Side-chain swaps in a minibinder against a DUF559 domain-containing protein

An asparagine, perched in a loop between two stretches of helix, was the landmark of this site on the target, a DUF559 domain-containing protein from Adlercreutzia.

The target sequence, possibly one domain of the full protein, was: MAKALAFGELVALGFELCGCYPLSDELSSSLVRSPLTTPSRLSAFVARARNHDGVQLARRAVRHVMAKSASPMETELAALAFISSREGGLGLRRGRLNEPIDFSESIQRACGCRRAVCDILWPEERLILEYDGKRFHGTDDRVSRDARRKDALLLAGYDLVTMTGSQLGNVFQCAELLDQLSARMGKPKKKRGAGHLDRHMRLRKQLRSYHNSFLFRDGKGSDR

The starting minibinder, 64 residues long, was: MKKLVDVEDVITELERAVMMGQFGNPEELDKSFDINEEELKDRLSPEGLERLRRAYEKLRKKFE

In silico complex, binder last:
């Protein structure tokens, strides 16, 4: 029995097909795979598809798909941030996912950090958003490396903003943080219509539904 | 009358966040409740607000 996917589920599926994260969340986070396709190829495929229920929905969804997502949670954050307000997202100007920043030699010497790969980067604004769903409670070495990385980014002229898991899980905190980033990029805050909150909660429900299906693909729930 | 939000959608997001370990302490949960109560006071019925409060109280006990 085939179930029709909703708009947000189709967007998240597109991110997965164009992303780099493992097909099973049991694999280590260091395991990276090549994307199965690109947003351009996916868009062209959907544009040519005919005689299928839901093709118009897929065409709407593929316009929001981005490459290089490194995890299901990163897909969720990116979808909430970048999907248009009309479709229930927050409509931020698109950044780049997992784009590396190579530091100058002087910063490398000062901080011991050669490069950083950040969840979402806006290069022209020198602005970074990272998702941190849990407190750091790692080894002293790991904590020290993160501090040196943050210092390198600061010295390189980047503003780093962290969205915690509790912030992402609170609809209003999440929206306010993302609106502040948009303001930081010089975009005027646009008023959202009375129906936007309802569309936003529907989008969140659809993204959550997709993430749950990902977590249980091999028949075993995972907290990984 | 403004369009009301389904409080169960808000609670489901909250419960998922707690299950995923996204709250490190009960103070983060209390802050989340204060924000939701203020933002949702005009979008939930009094029954919906009470339902939200009870959900937060239940989840807060998991930190004790």
């Amino acid at each position: 029995m085939a179930k029709a996917l909703a708009f947000g589920e189709l967007v998240a599926l597109g991110f997965e097909l164009c992303g780099c994260y493992p097909l099973s969340d049991e694999l280590s986070s260091s395991l990276v795979r090549s994307p199965l396709t690109t947003p351009s190829r996916l868009s062209a495929f959907v544009a040519r598809a005919r005689n299928h229920d839901g093709v118009q929905l897929a065409r709407r969804a593929v316009r929001h798909v981005m490459a290089k997502s490194a995890s299901p949670m990163e897909t969720e954050l990116a979808a909430l941030a970048f999907i248009s307000s009309r479709e229930g997202g927050l409509g931020l100007r698109r950044g780049r996912l997992n784009e590396p920043i190579d530091f100058s030699e002087s910063i490398q010497r000062a901080c011991g950090c050669r490069r950083a790969v950040c969840d979402i980067l806006w290069p022209e604004e020198r602005l970074i958003l990272e998702y941190d769903g849990k407190r750091f409670h790692g080894t002293d070495d790991r904590v020290s490396r993160d501090a040196r990385r943050k210092d390198a980014l600061l010295l390189a002229g980047y503003d780093l903003v962290t969205m915690t898991g509790s912030q992402l899980g609170n609809v209003f905190q999440c929206a306010e943080l993302l609106d502040q980033l948009s303001a930081r990029m010089g975009k005027p805050k646009k008023k959202r219509g009375a129906g936007h909150l309802d569309r936003h909660m529907r989008l969140r429900k659809q993204l959550r539904s997709y993430h749950n299906s990902f977590l249980f693909r091999d028949g075993k729930g995972s907290d990984r | 009358m403004k369009k009301l939000v389904d409080v169960e959608d808000v609670i489901t997001e909250l419960e998922r966040a707690v299950m995923m370990g996204q709250f490190g302490n009960p103070e983060e949960l209390d802050k989340s409740f204060d924000i939701n109560e203020e933002e949702l006071k005009d979008r939930l019925s009094p029954e919906g607000l009470e339902r939200l409060r009870r959900a937060y109280e239940k989840l807060r006990k998991k930190f004790e």

Every structure and binding effect here was computed, and experiments might tell a different story. Each design made one swap in the best binder so far, which we will call the template.

1. The R16→S form of the binder was predicted to grip the target less tightly. The swap traded a long, positive side chain in the binder's first helix for a small, polar one. Neither version could be placed reliably on the target, so we had no contacts to explain the loss, and the starting sequence remained the template.

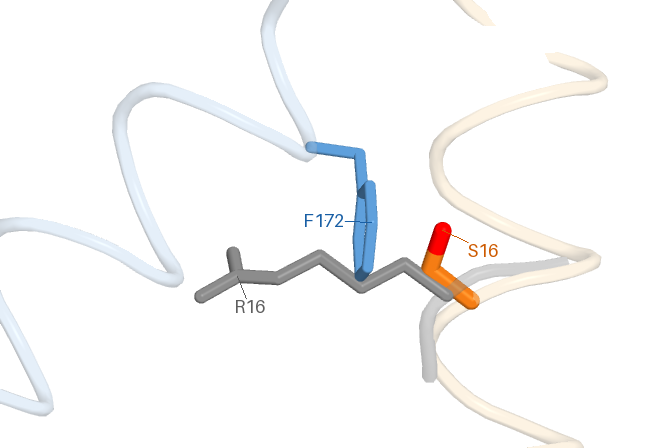
R16→S near target F172, with the old binder laid onto the new pose, the old side chain in gray, the new one in orange and the target in blue. Only one of the repeated predictions is pictured each time, with dashes for its possible hydrogen bonds; the discussion ignores those that don't recur across predictions.

2. Carrying P26→L, the binder was predicted to bind better than the template. The leucine, in the second helix, made no lasting contact with the target, so the benefit was probably indirect. Proline lacks the backbone hydrogen that helices use for bonding, whereas leucine sits comfortably in a helix and may have steadied the fold. This design became the template.

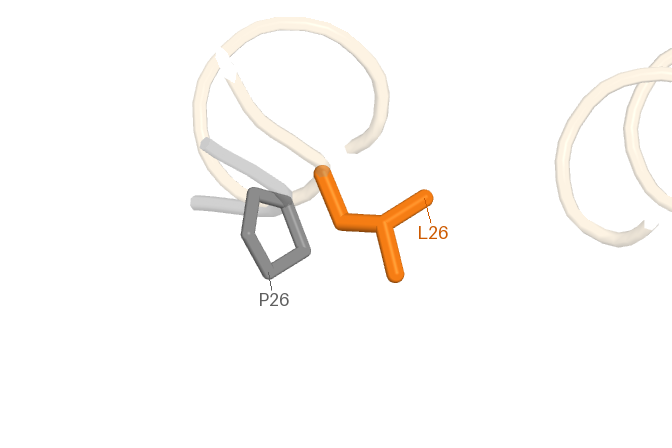
P26→L, with no target residue close enough to be drawn.

3. For E13→W, the computed verdict was strongly detrimental. In the first helix, E13 had rested against target R204 and formed salt bridges with R204 and R208, despite the like charge of target E76 nearby. With tryptophan, the binder no longer had a dependable pose. The swap removed the charge and added a very bulky double ring, which may simply not have fitted. We kept the glutamate.

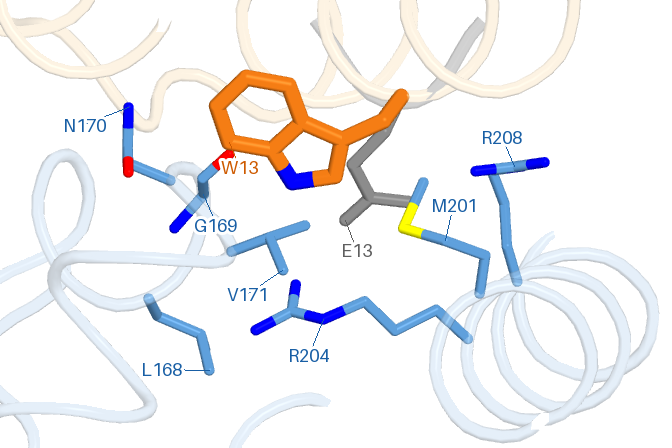
E13→W, laid onto the earlier design's pose, among target residues including V171, M201, R204 and R208.

4. With N36→Y in place, predicted binding rose sharply. The asparagine, in the second helix, had offered just a hydrogen bond to target N170. Tyrosine lay against target N170, V171 and F172 and hydrogen-bonded to the backbone of G169 and V171. This patch combined greasy side chains with available backbone groups, so a ring tipped with a hydroxyl plausibly satisfied both. Y36 joined L26 in the template.

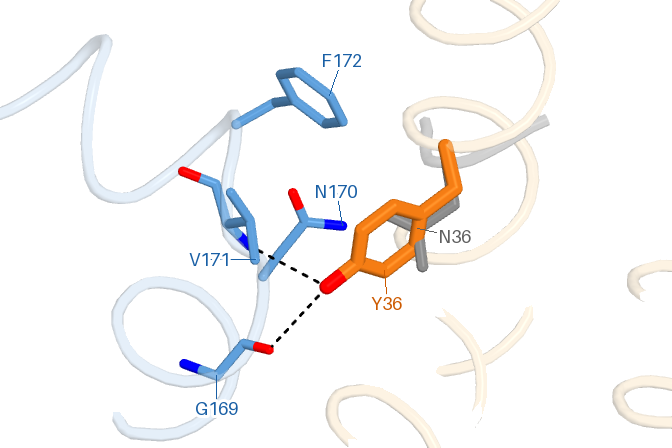
N36→Y beside target G169, N170, V171 and F172.

5. The I35→A variant's modelled affinity for the target decreased steeply. Both residues touched target Q173 from the second helix, so a change of partner could not explain it. Alanine presumably covered much less surface, leaving the interface or the binder's own packing poorly filled. The isoleucine stayed.

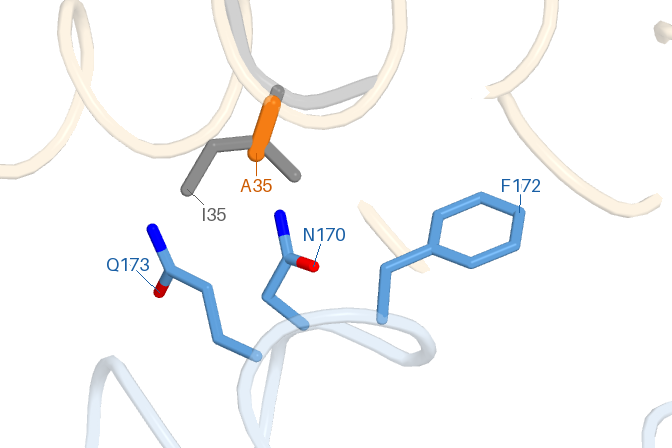
I35→A beside target N170, F172 and Q173.

6. Basically, S32→N pushed predicted binding downward. S32, in the second helix, had hydrogen-bonded to target N170 through both backbone and side chain. Asparagine kept that arrangement, pressed against N170 and added a bond to the backbone of target S166. Elsewhere, binder M20 met target M73, but binder D9 lost its salt bridge to target K205, and binder Q22 rearranged its hydrogen bonds. Making room for the larger residue may have shifted the binder unfavorably, and we kept serine.

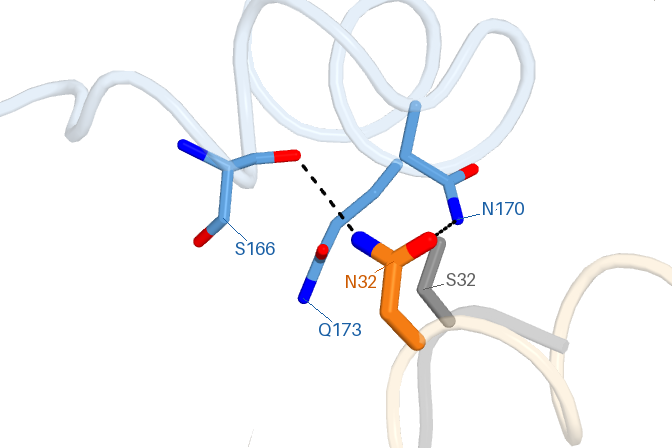
S32→N beside target S166, N170 and Q173.

7. The D9→M form was expected to grip the target about as tightly as the template. This first-helix position gave up its salt bridge with target K205 and leaned on target M201 and R202 instead. Binder V10 and M20 gained packing, while binder R16 lost its links to target E76 and H211. Nonpolar gains seemed to offset polar losses, and the template was unchanged.

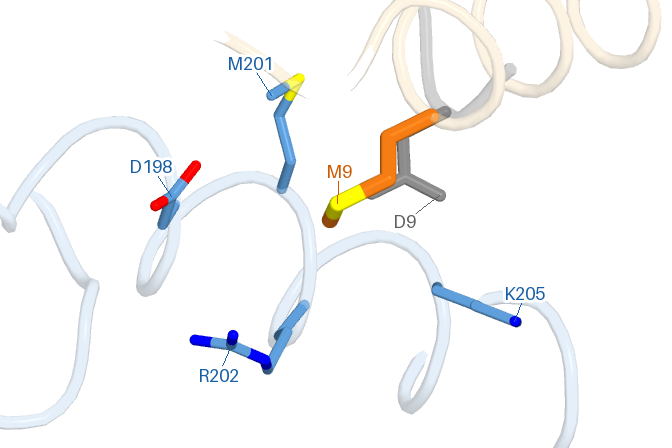
D9→M beside target D198, M201, R202 and K205.

8. Carrying K3→H, the binder was predicted to bind much like the template. From a loop near the start of the binder, lysine had touched target D198, whereas histidine settled against target A194 and G195. Binder Q22 also lost its hydrogen bond to target Y131. Neither change appeared to matter much, and the swap was not carried forward.

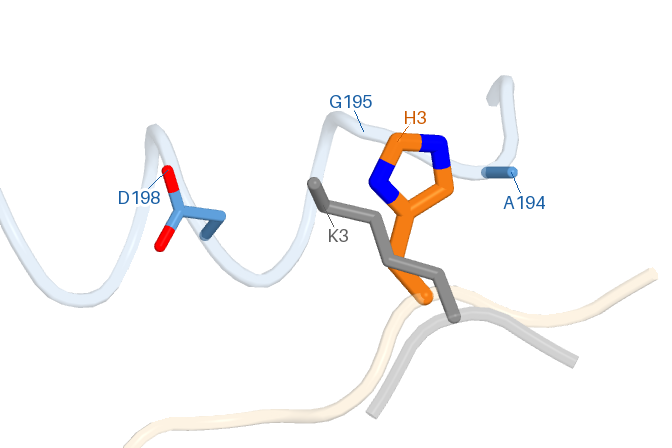
K3→H beside target A194, G195 and D198.

9. The E39→D swap came out as detrimental in the prediction. Both acids lay against target F172 from the second helix, but aspartate, one carbon shorter, probably offered the ring less surface. The bond from binder Q22 to target Y131 disappeared too, although the previous design had lost it without evident cost. That made reach the likelier explanation, and E39 stayed.

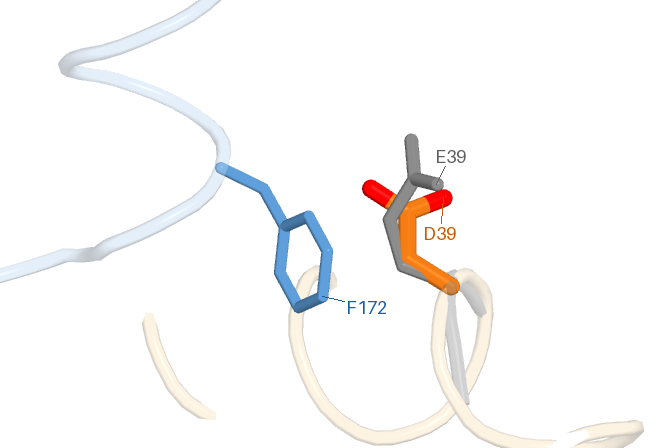
E39→D beside target F172.

10. With I35→K in place, computed binding stayed level. Lysine preserved the contact with target Q173, extended to N170 and F172, and formed a salt bridge with target E176. Binder E28 also reached target S166, but binder E39 now sat near the like charge of E176. Lysine's long hydrocarbon stem may have stood in for isoleucine as alanine could not. With no clear gain, the template kept I35.

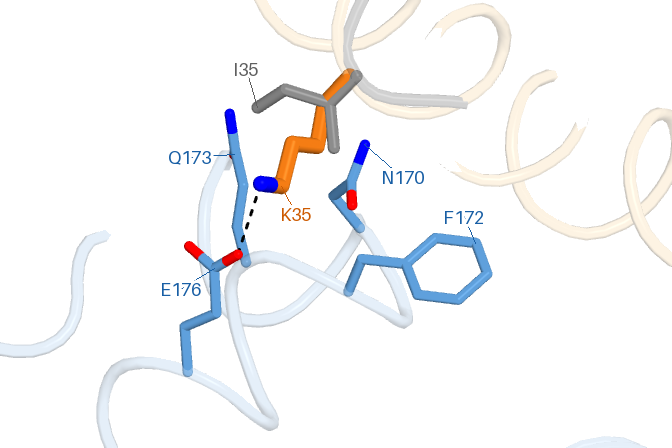
I35→K beside target N170, F172, Q173 and E176.

11. The R16→T variant's predicted affinity increased. Arginine had made a salt bridge with target E76 and a hydrogen bond to H211, while lying against target R208, another positive residue. Threonine kept only the R208 contact. Binder M20 now nestled against target M73 and R208, and binder D9 against target M201, although binder Q22 and Y36 lost their bonds to target Y131 and G169, respectively. A shorter, neutral residue may have eased repulsion and let its neighbors close in. Since serine had hurt in the starting sequence, any such benefit seemed to depend on the rest of the binder. T16 entered the template.

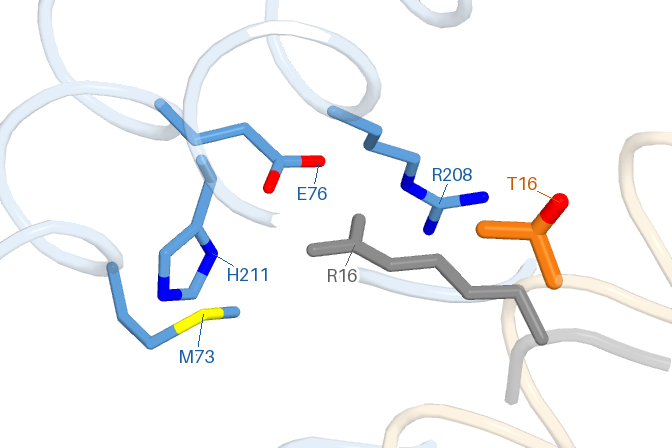
R16→T beside target M73, E76, R208 and H211.

12. Basically, T16→S moved predicted binding nowhere. Serine stayed against target R208 and added a hydrogen bond to it, so threonine's methyl group looked dispensable. The residue that had lost to arginine in the first design now matched one that had beaten it, perhaps because L26 and Y36 had since settled the binder onto the target. We kept threonine.

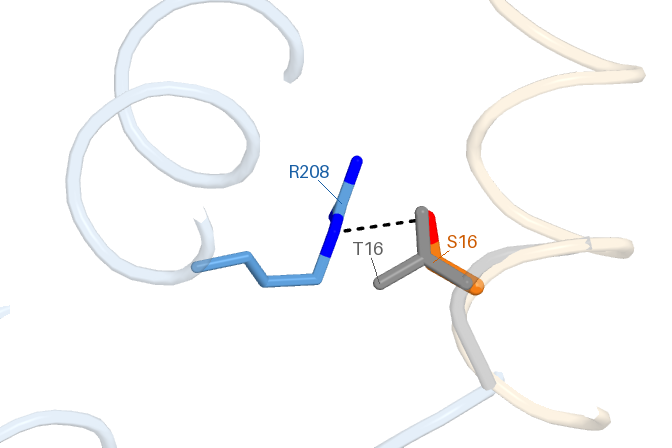
T16→S beside target R208.

13. The S32→Y form was predicted to grip the target far less tightly. Where serine had hydrogen-bonded to target N170, tyrosine left the binder without a trustworthy placement, so we could not read its contacts. Together with the milder loss for asparagine, this suggested a cramped position where the penalty grew with size. S32 remained.

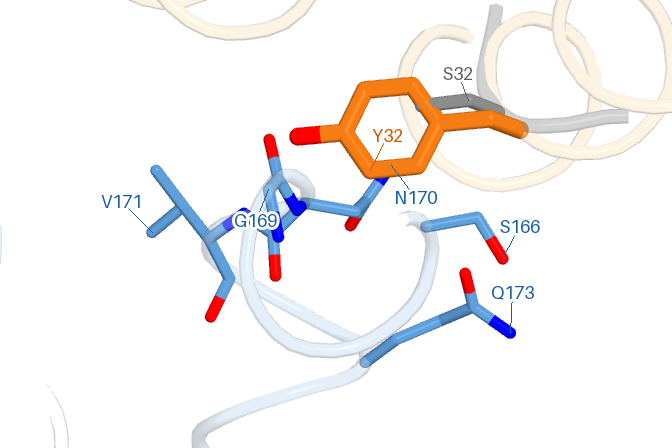
S32→Y, laid onto the earlier design's pose, beside target S166, G169, N170, V171 and Q173.

14. Carrying K3→R, the binder was expected to bind like the template. Lysine by now only grazed target A194, and arginine merely brushed A194, G195 and D198. As with histidine, this loop position seemed too peripheral to make a difference, and the template stood.

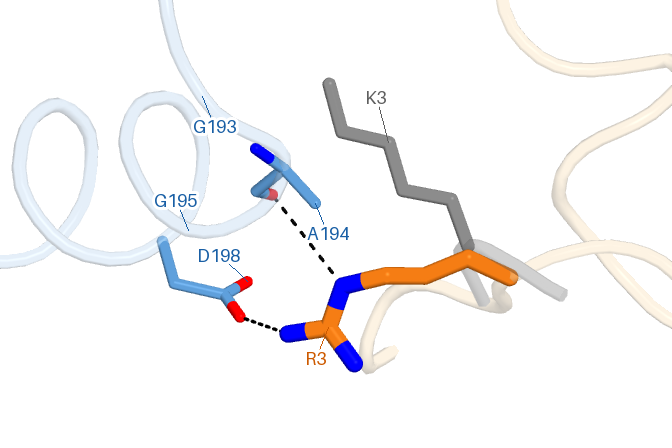
K3→R beside target G193, A194, G195 and D198.

15. For Q22→Y, the computed verdict was inconsequential. In the loop after the first helix, glutamine had touched target G165, hydrogen-bonded to R208 and paired backbone to backbone with S166. Tyrosine kept the G165 contact and the backbone bond, spread across target M73, L168, G169 and R208, and hydrogen-bonded to E76. Binder V10 gained target M201, but binder M20 lost M73, so the ring may partly have taken over surface that was already covered. Glutamine stayed.

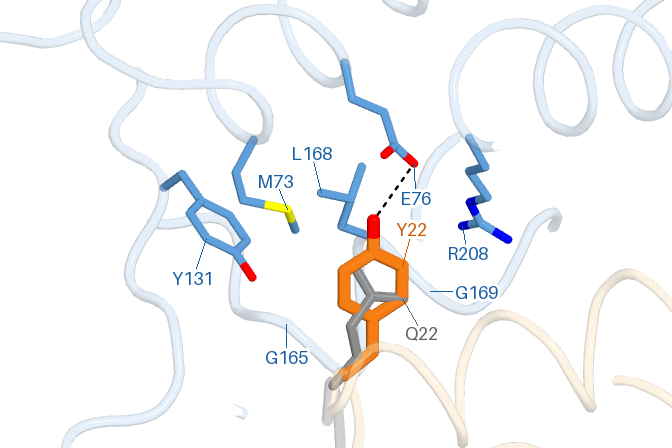
Q22→Y among target residues including M73, E76, G165, L168, G169 and R208.

16. With E13→F in place, modelled binding held level. The salt bridges to target R204 and R208 were gone, but phenylalanine kept the packing against V171 and R204 and added M201 and K205. Other contacts shifted both ways, with binder Y36 regaining its bond to target G169 and binder Q22 losing its bond to R208. Nonpolar packing apparently made up for the charge. That pointed to size as tryptophan's problem, although it had been tried on an earlier template. We kept E13.

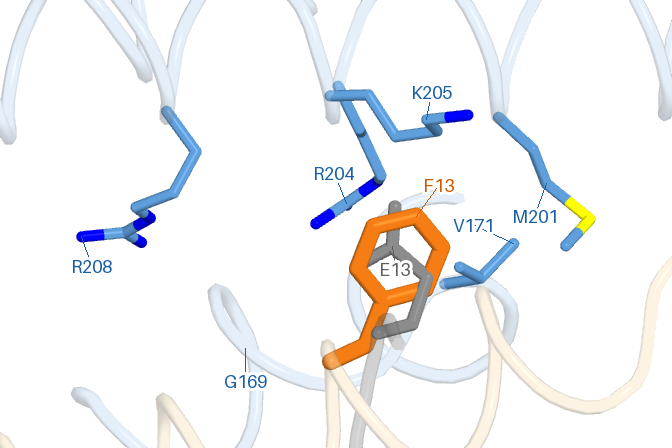
E13→F beside target G169, V171, M201, R204, K205 and R208.

The best binder overall was therefore design 11, carrying R16→T/P26→L/N36→Y. It was predicted to bind far better than the start, with a confidently modelled interface.

Its sequence was: MKKLVDVEDVITELETAVMMGQFGNLEELDKSFDIYEEELKDRLSPEGLERLRRAYEKLRKKFE

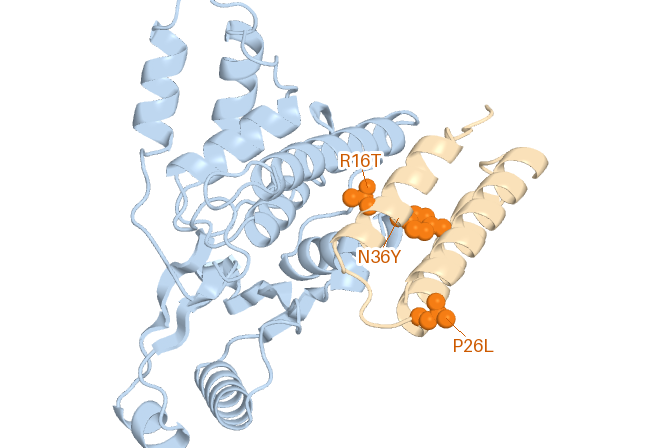
The whole final complex, with the target in pale blue, the binder in pale orange and the side chains changed by R16→T/P26→L/N36→Y as orange spheres.

So what did this target want? Along the binder's second helix, the predictions favored close coverage of target N170 through Q173. That meant a small serine at 32 to bond with N170, a substantial side chain such as isoleucine or lysine at 35, and above all a tyrosine at 36 that could both pack and reach the target backbone. Binder E39 and L40 completed the cover over target F172, while leucine was preferred to proline at 26, probably for the fold.

Along the first helix, the predictions favored either glutamate at 13, to pair with target R204 and R208, or phenylalanine, to pack nearby. Once L26 and Y36 were present, they favored a small hydroxyl residue at 16, with binder M20 resting on target M73 and R208. Loop position 22 held target S166 through its backbone with either glutamine or tyrosine, and positions 3 and 9 tolerated the swaps tried. The things to avoid, by these predictions, were tryptophan at 13, added bulk at 32, and shortened side chains at 35 and 39.